The starting design was a 118-residue nanobody (VHH) that could not be placed reliably on its target, a bacterial methylated-DNA-[protein]-cysteine S-methyltransferase DNA binding domain-containing protein. All complexes described here were modeled, and the binding outcomes were predicted from them rather than measured.

Target sequence: MQGKVQQTEFYRKIVAVVCSIPPGRVASYGQVAALAGFPGYARHVSRVLRAVPDGDEVPWHRVLSAEGRVRIPHAAGAQVQRQLLLQEGVAVDGRRVDLKRFGWDPFAGK

Starting nanobody: QVQLVESGGGLVQAGGSLRLSCAASGSISSIYLMGWYRQAPGKERELVAAIKIRRGTTYYADSVKGRFTISRDNAKNTVYLQMNSLKPEDTAVYYCAALRSRGFKFYWGQGTQVTVSS

This is the structural model for those sequences.
Amino acid sequence: MQGKVQQTEFYRKIVAVVCSIPPGRVASYGQVAALAGFPGYARHVSRVLRAVPDGDEVPWHRVLSAEGRVRIPHAAGAQVQRQLLLQEGVAVDGRRVDLKRFGWDPFAGK
Amino acid sequence: QVQLVESGGGLVQAGGSLRLSCAASGSISSIYLMGWYRQAPGKERELVAAIKIRRGTTYYADSVKGRFTISRDNAKNTVYLQMNSLKPEDTAVYYCAALRSRGFKFYWGQGTQVTVSS
Repeated sequence: MQGKVQQTEFYRKIVAVVCSIPPGRVASYGQVAALAGFPGYARHVSRVLRAVPDGDEVPWHRVLSAEGRVRIPHAAGAQVQRQLLLQEGVAVDGRRVDLKRFGWDPFAGK
Repeated sequence: QVQLVESGGGLVQAGGSLRLSCAASGSISSIYLMGWYRQAPGKERELVAAIKIRRGTTYYADSVKGRFTISRDNAKNTVYLQMNSLKPEDTAVYYCAALRSRGFKFYWGQGTQVTVSS
């Protein structure tokens, strides 16, 4: 019971953070985990994103490695992520995004 | 398991048109994106067009924008690629693809040859 409740809340908090990343901005897996209240759980973020049944509602494409790299190992999937980012005005050089330029700052404009 | 069946490829003169179809069957309820990739001899397979099945949002490679249109018929679980103003550089094997979960599980059709003669 406890493990399922924590996993359910973890899932919801991760999805909520990812859904808050605006178009044209990106966040790292570690940033998502930390903002969701689970610092150090970066690897579990990708597991959550793979489990989402409808990717249209969760902008998984805005989540990158800490180095700003597309981590999807399948070349075709990496091409999809790249094109979704380009469509939002995020420059992608090969598999890399400049996080200084496109990184999400959830506190900006305060 | 997802099966993809393409049709509609062939030989066409430059300036002509073709319409590709891709019918999906099997465990299709979790497919969120379908699209078309193409591969010319000696080149890497490249994304041509994609559509989010639920939202209908489309993407096109720059090289085909304004000439190609992707569409869907969700009742038939089929996507189409209308290819107009074809050029010799569009010559390739065209593969239908379905993405089950966020870039991690791709299913592929067998491919259909499109040849554009000058």

Numbering runs sequentially along each chain, without an antibody numbering scheme. Each step mutated the parent sequence, meaning the best nanobody up to that point.

## Step 1: position 102

The CDR3 mutation p.Arg102Leu left predicted affinity about the same. Neither the charged nor the hydrophobic version had a dependable binding pose, and the starting design remained the parent sequence.

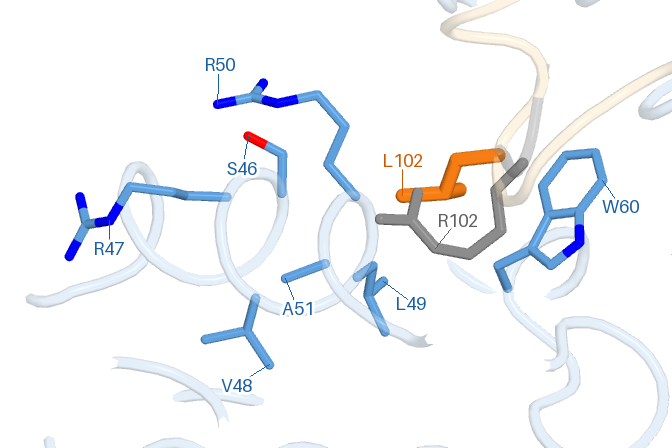
The p.Arg102Leu site, with the old side chain in gray, the new one in orange, and target residues including Arg50 and Trp60 in blue. Here and below, any dashes link polar atoms that lie close in one sampled model; the text counts only contacts that most of the models share.

## Step 2: positions 59, 102 and 104

The combination p.Tyr59Arg/p.Arg102His/p.Phe104Leu underperformed in silico. It replaced large aromatic side chains in CDR2 and CDR3, but with no reliable pose and three changes at once, the cause could not be traced.

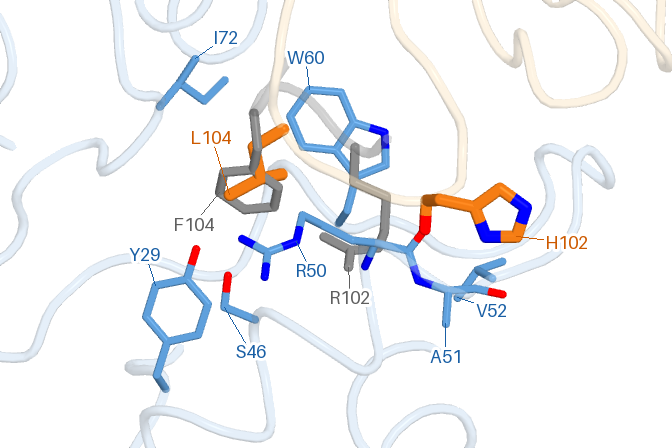
The p.Arg102His/p.Phe104Leu sites near target Arg50, Trp60 and Ile72, with the old binder overlaid on the new pose.

## Step 3: position 101

With p.Ser101Glu, predicted affinity decreased. A small polar CDR3 side chain became longer and acidic, and the nanobody's placement stayed too uncertain to show what it met.

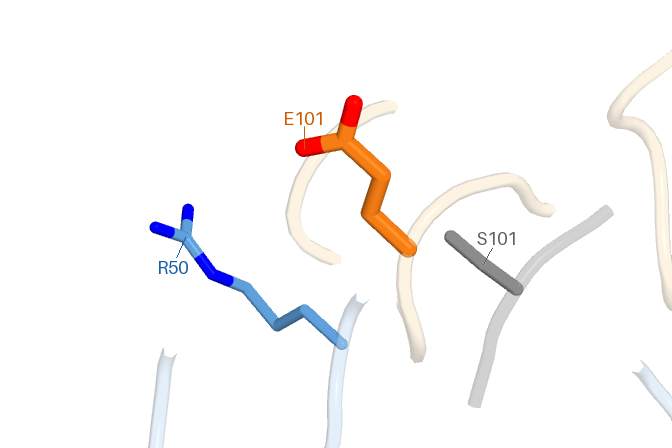
The p.Ser101Glu site beside target Arg50.

## Step 4: position 106

The mutation p.Phe106Leu was expected to reduce affinity. Leucine kept this CDR3 position hydrophobic while removing the ring, but there were no trustworthy contacts to compare.

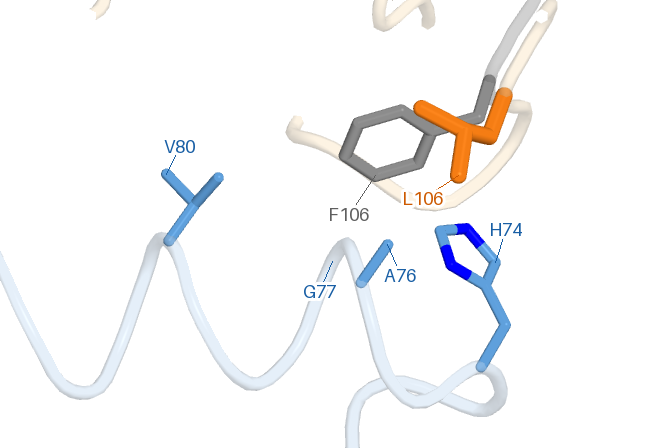
The p.Phe106Leu site with target His74, Ala76, Gly77 and Val80.

## Step 5: position 32

In CDR1, p.Tyr32Asp was predicted to destabilize the complex. Losing aromatic surface or adding a negative charge might have been responsible, though the unresolved pose could not distinguish the two.

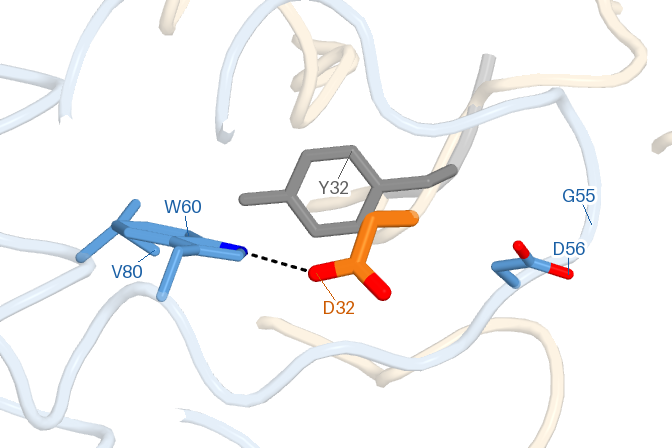
The p.Tyr32Asp site with target Gly55, Asp56, Trp60 and Val80.

## Step 6: position 106

The p.Phe106Asn variant was expected to be a weaker binder. A small polar amide replaced the hydrophobic ring, again without producing an interpretable interface.

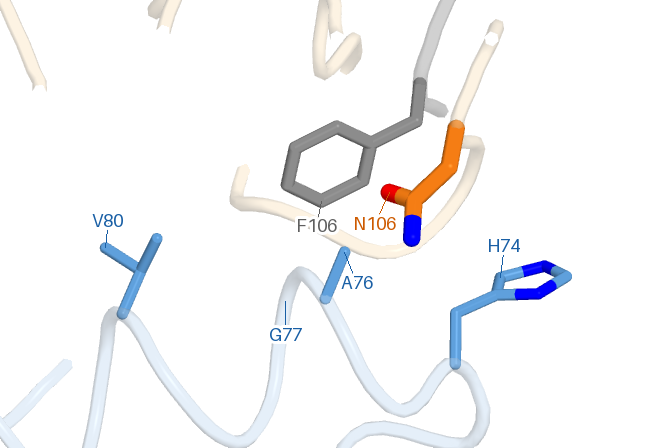
The p.Phe106Asn site near target His74, Ala76, Gly77 and Val80.

## Step 7: position 103

Introducing p.Gly103Gln decreased predicted affinity. Glycine allows backbone turns that other residues adopt poorly, so CDR3 may have needed that freedom, although no settled pose was available to support the idea.

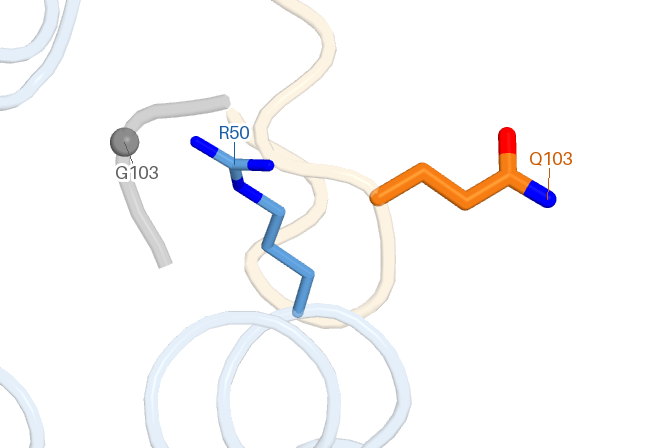
The p.Gly103Gln site and target Arg50, with the old binder overlaid on the new pose.

## Step 8: positions 32 and 103

The pair p.Tyr32Leu/p.Gly103Arg underperformed in silico. CDR1 lost a ring and hydroxyl while CDR3 gained a bulky cation. Placement remained uncertain, and the two effects could not be separated.

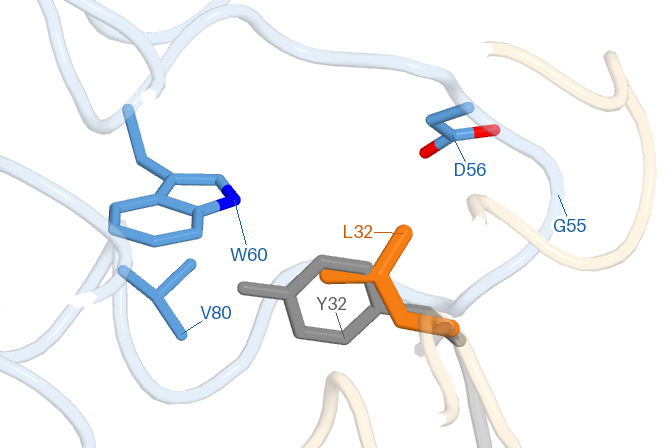
The p.Tyr32Leu site near target Gly55, Asp56, Trp60 and Val80.

## Step 9: positions 55, 59 and 103

Together, p.Arg55Gly/p.Tyr59Gln/p.Gly103Asp were expected to reduce affinity. They shifted CDR2 and CDR3 toward negative charge, but yielded no credible contacts to explain the result.

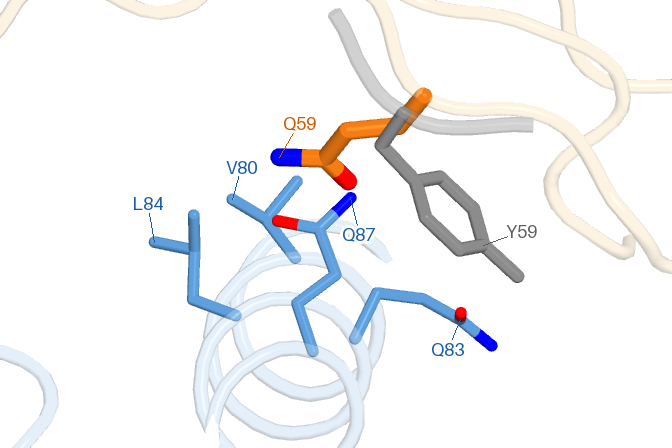
The p.Tyr59Gln site with target Val80, Gln83, Leu84 and Gln87.

## Step 10: position 59

On its own, p.Tyr59Asp was predicted to destabilize the complex. This suggested that a short, charged side chain suited this CDR2 position poorly, though the pose was still undefined. The starting design remained the parent sequence.

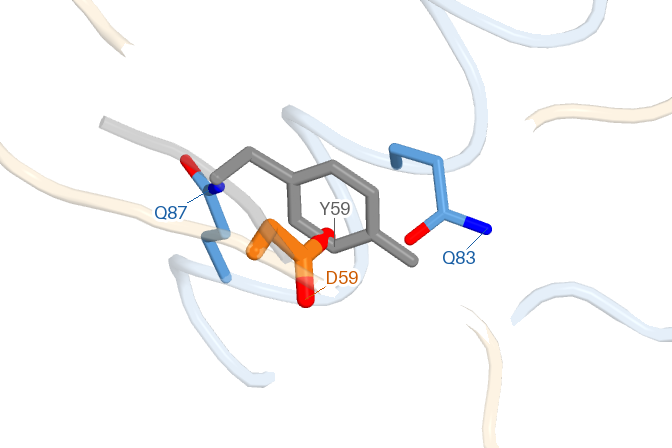
The p.Tyr59Asp site beside target Gln83 and Gln87.

## Step 11: position 106

With p.Phe106Val, predicted affinity increased, and the variant became the parent sequence. The nanobody now had a defined pose, with its Val106 resting against target His74, in a loop, and Ala76, in the adjoining helix. Smaller size alone could not explain the gain, since leucine and asparagine had both underperformed. Valine's compact, β-branched shape may have suited CDR3 in this particular background.

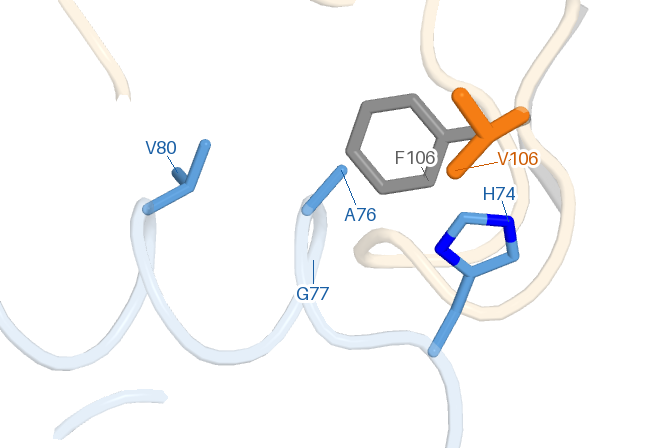
The p.Phe106Val site with target His74, Ala76, Gly77 and Val80.

## Step 12: position 59

The mutation p.Tyr59Met was expected to enhance affinity greatly and was carried forward. Tyrosine had lain against target Leu84 and Gln87, whereas methionine contacted Val80, Gln83 and Leu84 on the same helix. A flexible, nonpolar chain probably fitted this partly hydrophobic face better than a rigid ring or the charged aspartate tried earlier. Elsewhere, binder Arg54 gained contact with target Gly55.

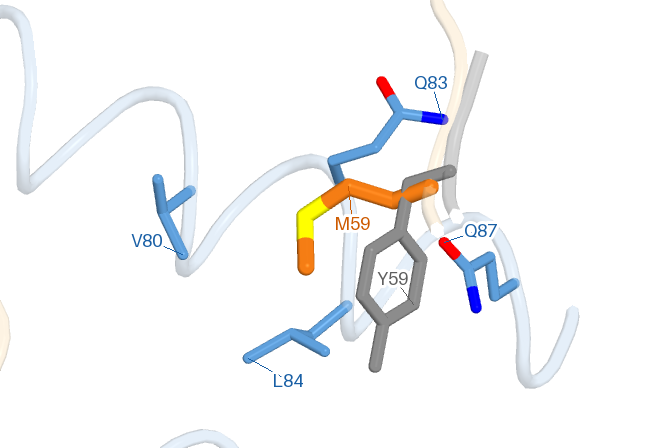
The p.Tyr59Met site with target Val80, Gln83, Leu84 and Gln87.

## Step 13: positions 54 and 99

The p.Arg54Tyr/p.Leu99His variant was expected to be a weaker binder and was dropped. In CDR2, position 54 exchanged its contact with target Gly55 for Asp54 and Asp56, including a backbone hydrogen bond to the latter. In CDR3, position 99 moved from target Val80 to Ala76.

Binder Thr58 gained a backbone hydrogen bond to target Gln87, but framework Leu47 lost target Val80. Withdrawing both leucines from that hydrophobic side chain may have outweighed the new polar contacts.

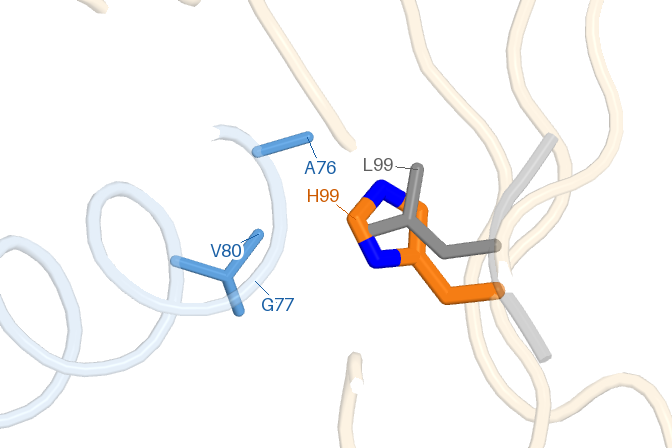
The p.Leu99His site near target Ala76, Gly77 and Val80.

## Step 14: position 103

After p.Gly103Lys, predicted affinity decreased sharply, so the parent sequence stood. Glycine had only grazed target Ile72, His74 and Gly77, and lysine made similarly faint contact with Leu49, Arg50, Trp60, Ile72 and His74. Binder Thr58 again bonded to target Gln87, but binder Leu47 and Phe104 lost target Val80 and Pro73, respectively. A long cation near target Arg50 may have disturbed the loop, consistent with the poor showing of every earlier variant lacking this glycine.

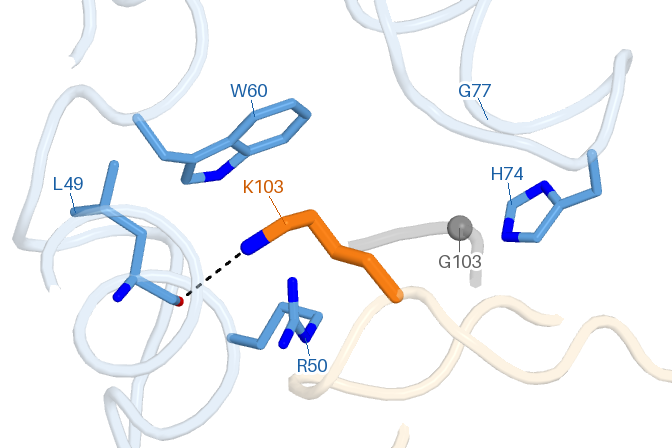
The p.Gly103Lys site among target Leu49, Arg50, Trp60, His74 and Gly77.

## Step 15: positions 55, 101 and 106

The combination p.Arg55Ser/p.Ser101Leu/p.Val106Phe was predicted to stabilize the complex and became the parent sequence. Binder Ser101 had merely brushed target Arg50, whereas leucine settled against target Trp60, a good partner for an aliphatic chain. The restored Phe106 covered target Ala76 and Gly77 in place of His74 and Ala76. Binder Phe104 also reached target Trp60, binder Gly103 formed a backbone-to-backbone hydrogen bond with target Arg50, and the binder's Thr58 backbone bonded to target Gln87.

In exchange, binder position 55 gave up its salt bridge to target Glu57 and kept no steady contact. Binder Tyr32 and Met59 lost their packing against target Asp54 and Val80, respectively, and binder Tyr60 lost its backbone bond to target Gln83. Better seating of CDR3 plausibly outweighed these losses, though no single mutation could be credited. Valine at 106 was evidently dispensable in this setting.

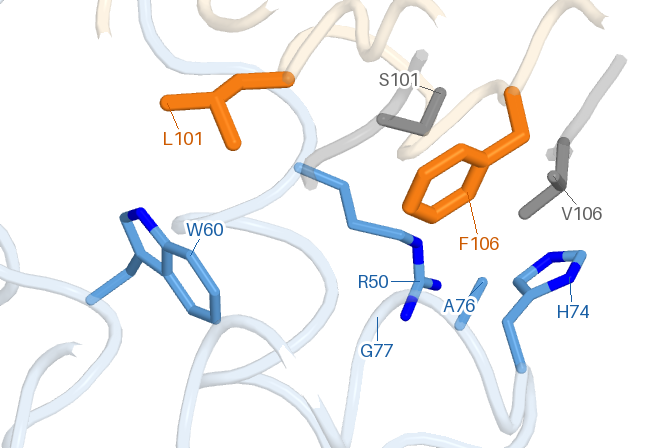
The p.Ser101Leu/p.Val106Phe sites with target Arg50, Trp60, His74, Ala76 and Gly77.

## Step 16: positions 59 and 102

The pair p.Met59Gln/p.Arg102Lys underperformed by a wide margin in silico and was discarded. Glutamine kept methionine's contact with target Leu84 but lost Gln83. Binder Arg102 had formed a salt bridge with target Asp54, whereas lysine only skimmed target Arg50. Either loss could have mattered: similar size at one position and equal charge at the other did not preserve the contacts.

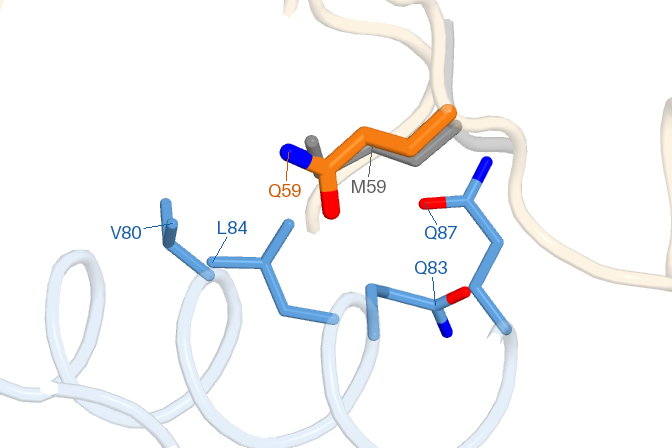
The p.Met59Gln site near target Val80, Gln83, Leu84 and Gln87.

## Step 17: positions 28 and 54

The p.Ile28Val/p.Arg54Lys variant was expected to be a stronger binder and became the parent sequence. Local contacts did not explain this. Neither residue at CDR1 position 28 steadily touched the target, and lysine kept arginine's hydrogen bond to the backbone of target Gly55. The benefit may have been indirect, as binder Tyr32 gained packing against target Glu57 and binder Arg100 formed a salt bridge with target Asp54.

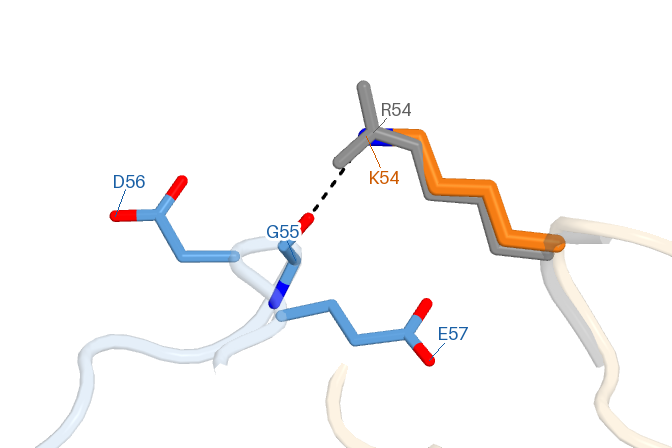
The p.Arg54Lys site beside target Gly55, Asp56 and Glu57.

## Step 18: position 102

The mutation p.Arg102Gly was expected to reduce affinity and was not kept. Arginine had lightly touched the target from Arg50 through Asp54, while glycine grazed only Arg50. Binder Ser30 and Arg100 both lost target Asp54, and binder Tyr32 lost target Glu57. Arginine may therefore have helped hold its neighbors against the acidic loop, a role that depended on context, since leucine had been tolerated in the starting design.

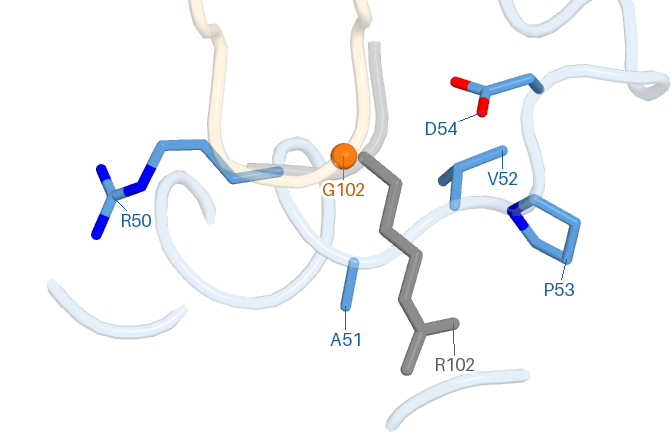
The p.Arg102Gly site along target residues Arg50 through Asp54.

## Step 19: positions 102, 104 and 106

Together, p.Arg102Ser/p.Phe104Ile/p.Phe106Thr were predicted to destabilize the complex severely and were rejected. Binder Ser102 made no lasting contact. Binder Phe104 had nestled among target Arg50, Trp60, Ile72, His74 and Gly77, but isoleucine managed only packing against Arg50 and a backbone hydrogen bond to His74. At binder position 106, firm contact with target Ala76 and Gly77 gave way to a faint touch on His74 and Ala76.

The pose shifted, and binder Ser30, Tyr32 and Lys54 lost their contacts with the target's acidic loop. Removing both rings probably loosened CDR3, although the loss of arginine could also have contributed.

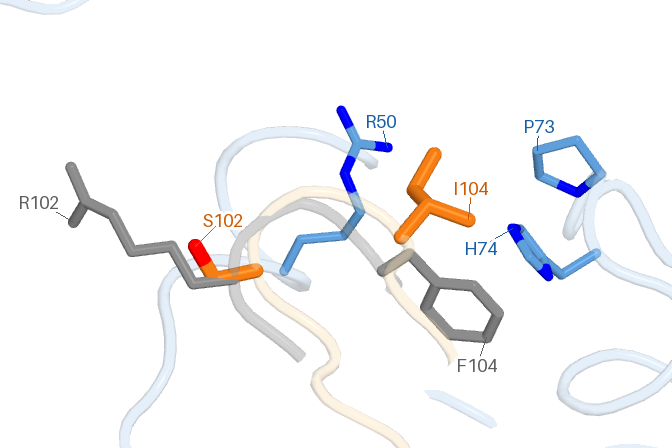
The p.Arg102Ser/p.Phe104Ile sites near target Arg50, Pro73 and His74, with the old binder overlaid on the new pose.

## The final design and what the predictions favored

The best design came from step 17 and far outperformed the starting nanobody in silico, with a confidently modeled interface. It carried p.Ile28Val/p.Arg54Lys/p.Arg55Ser/p.Tyr59Met/p.Ser101Leu, position 106 having returned to phenylalanine.

Final nanobody: QVQLVESGGGLVQAGGSLRLSCAASGSVSSIYLMGWYRQAPGKERELVAAIKIKSGTTMYADSVKGRFTISRDNAKNTVYLQMNSLKPEDTAVYYCAALRLRGFKFYWGQGTQVTVSS

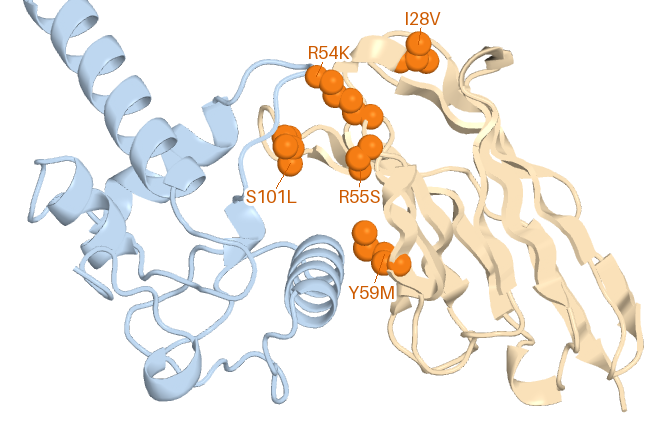
The whole final complex, with the target in pale blue, the binder in pale orange, and side chains that differ from the start as orange spheres.

The predictions favored hydrophobic cover along the target helix from Ala76 to Gln87. Flexible, nonpolar Met59 was the binder's clearest single gain, and binder Leu33 and Leu47 covered target Val80. Binder Phe106 and framework Tyr37 and Trp108 gathered around target Ala76, while the backbone of binder Arg45, Leu47 and Thr58 hydrogen-bonded to the helix's glutamines.

Around target Trp60, the favored binder residues were aliphatic Leu101 and aromatic Phe104 and Tyr32, with Gly103 bonding to the backbone of target Arg50. The target's acidic loop was met by basic side chains: binder Arg100 paired with target Asp54, binder Lys52 paired with target Glu57, and binder Lys54 bonded to the backbone of target Gly55. Binder Arg102 appeared to support this arrangement.

In the binder, the predictions argued against any of the tested side chains at 103, acidic residues at 32, 59 or 101, and glycine at 102. Combinations that replaced Met59 or Leu99 with polar residues, or removed both CDR3 phenylalanines, were also disfavored. Position 106 depended on its neighbors: valine and phenylalanine each appeared in an improved design, while leucine and asparagine underperformed in the starting one.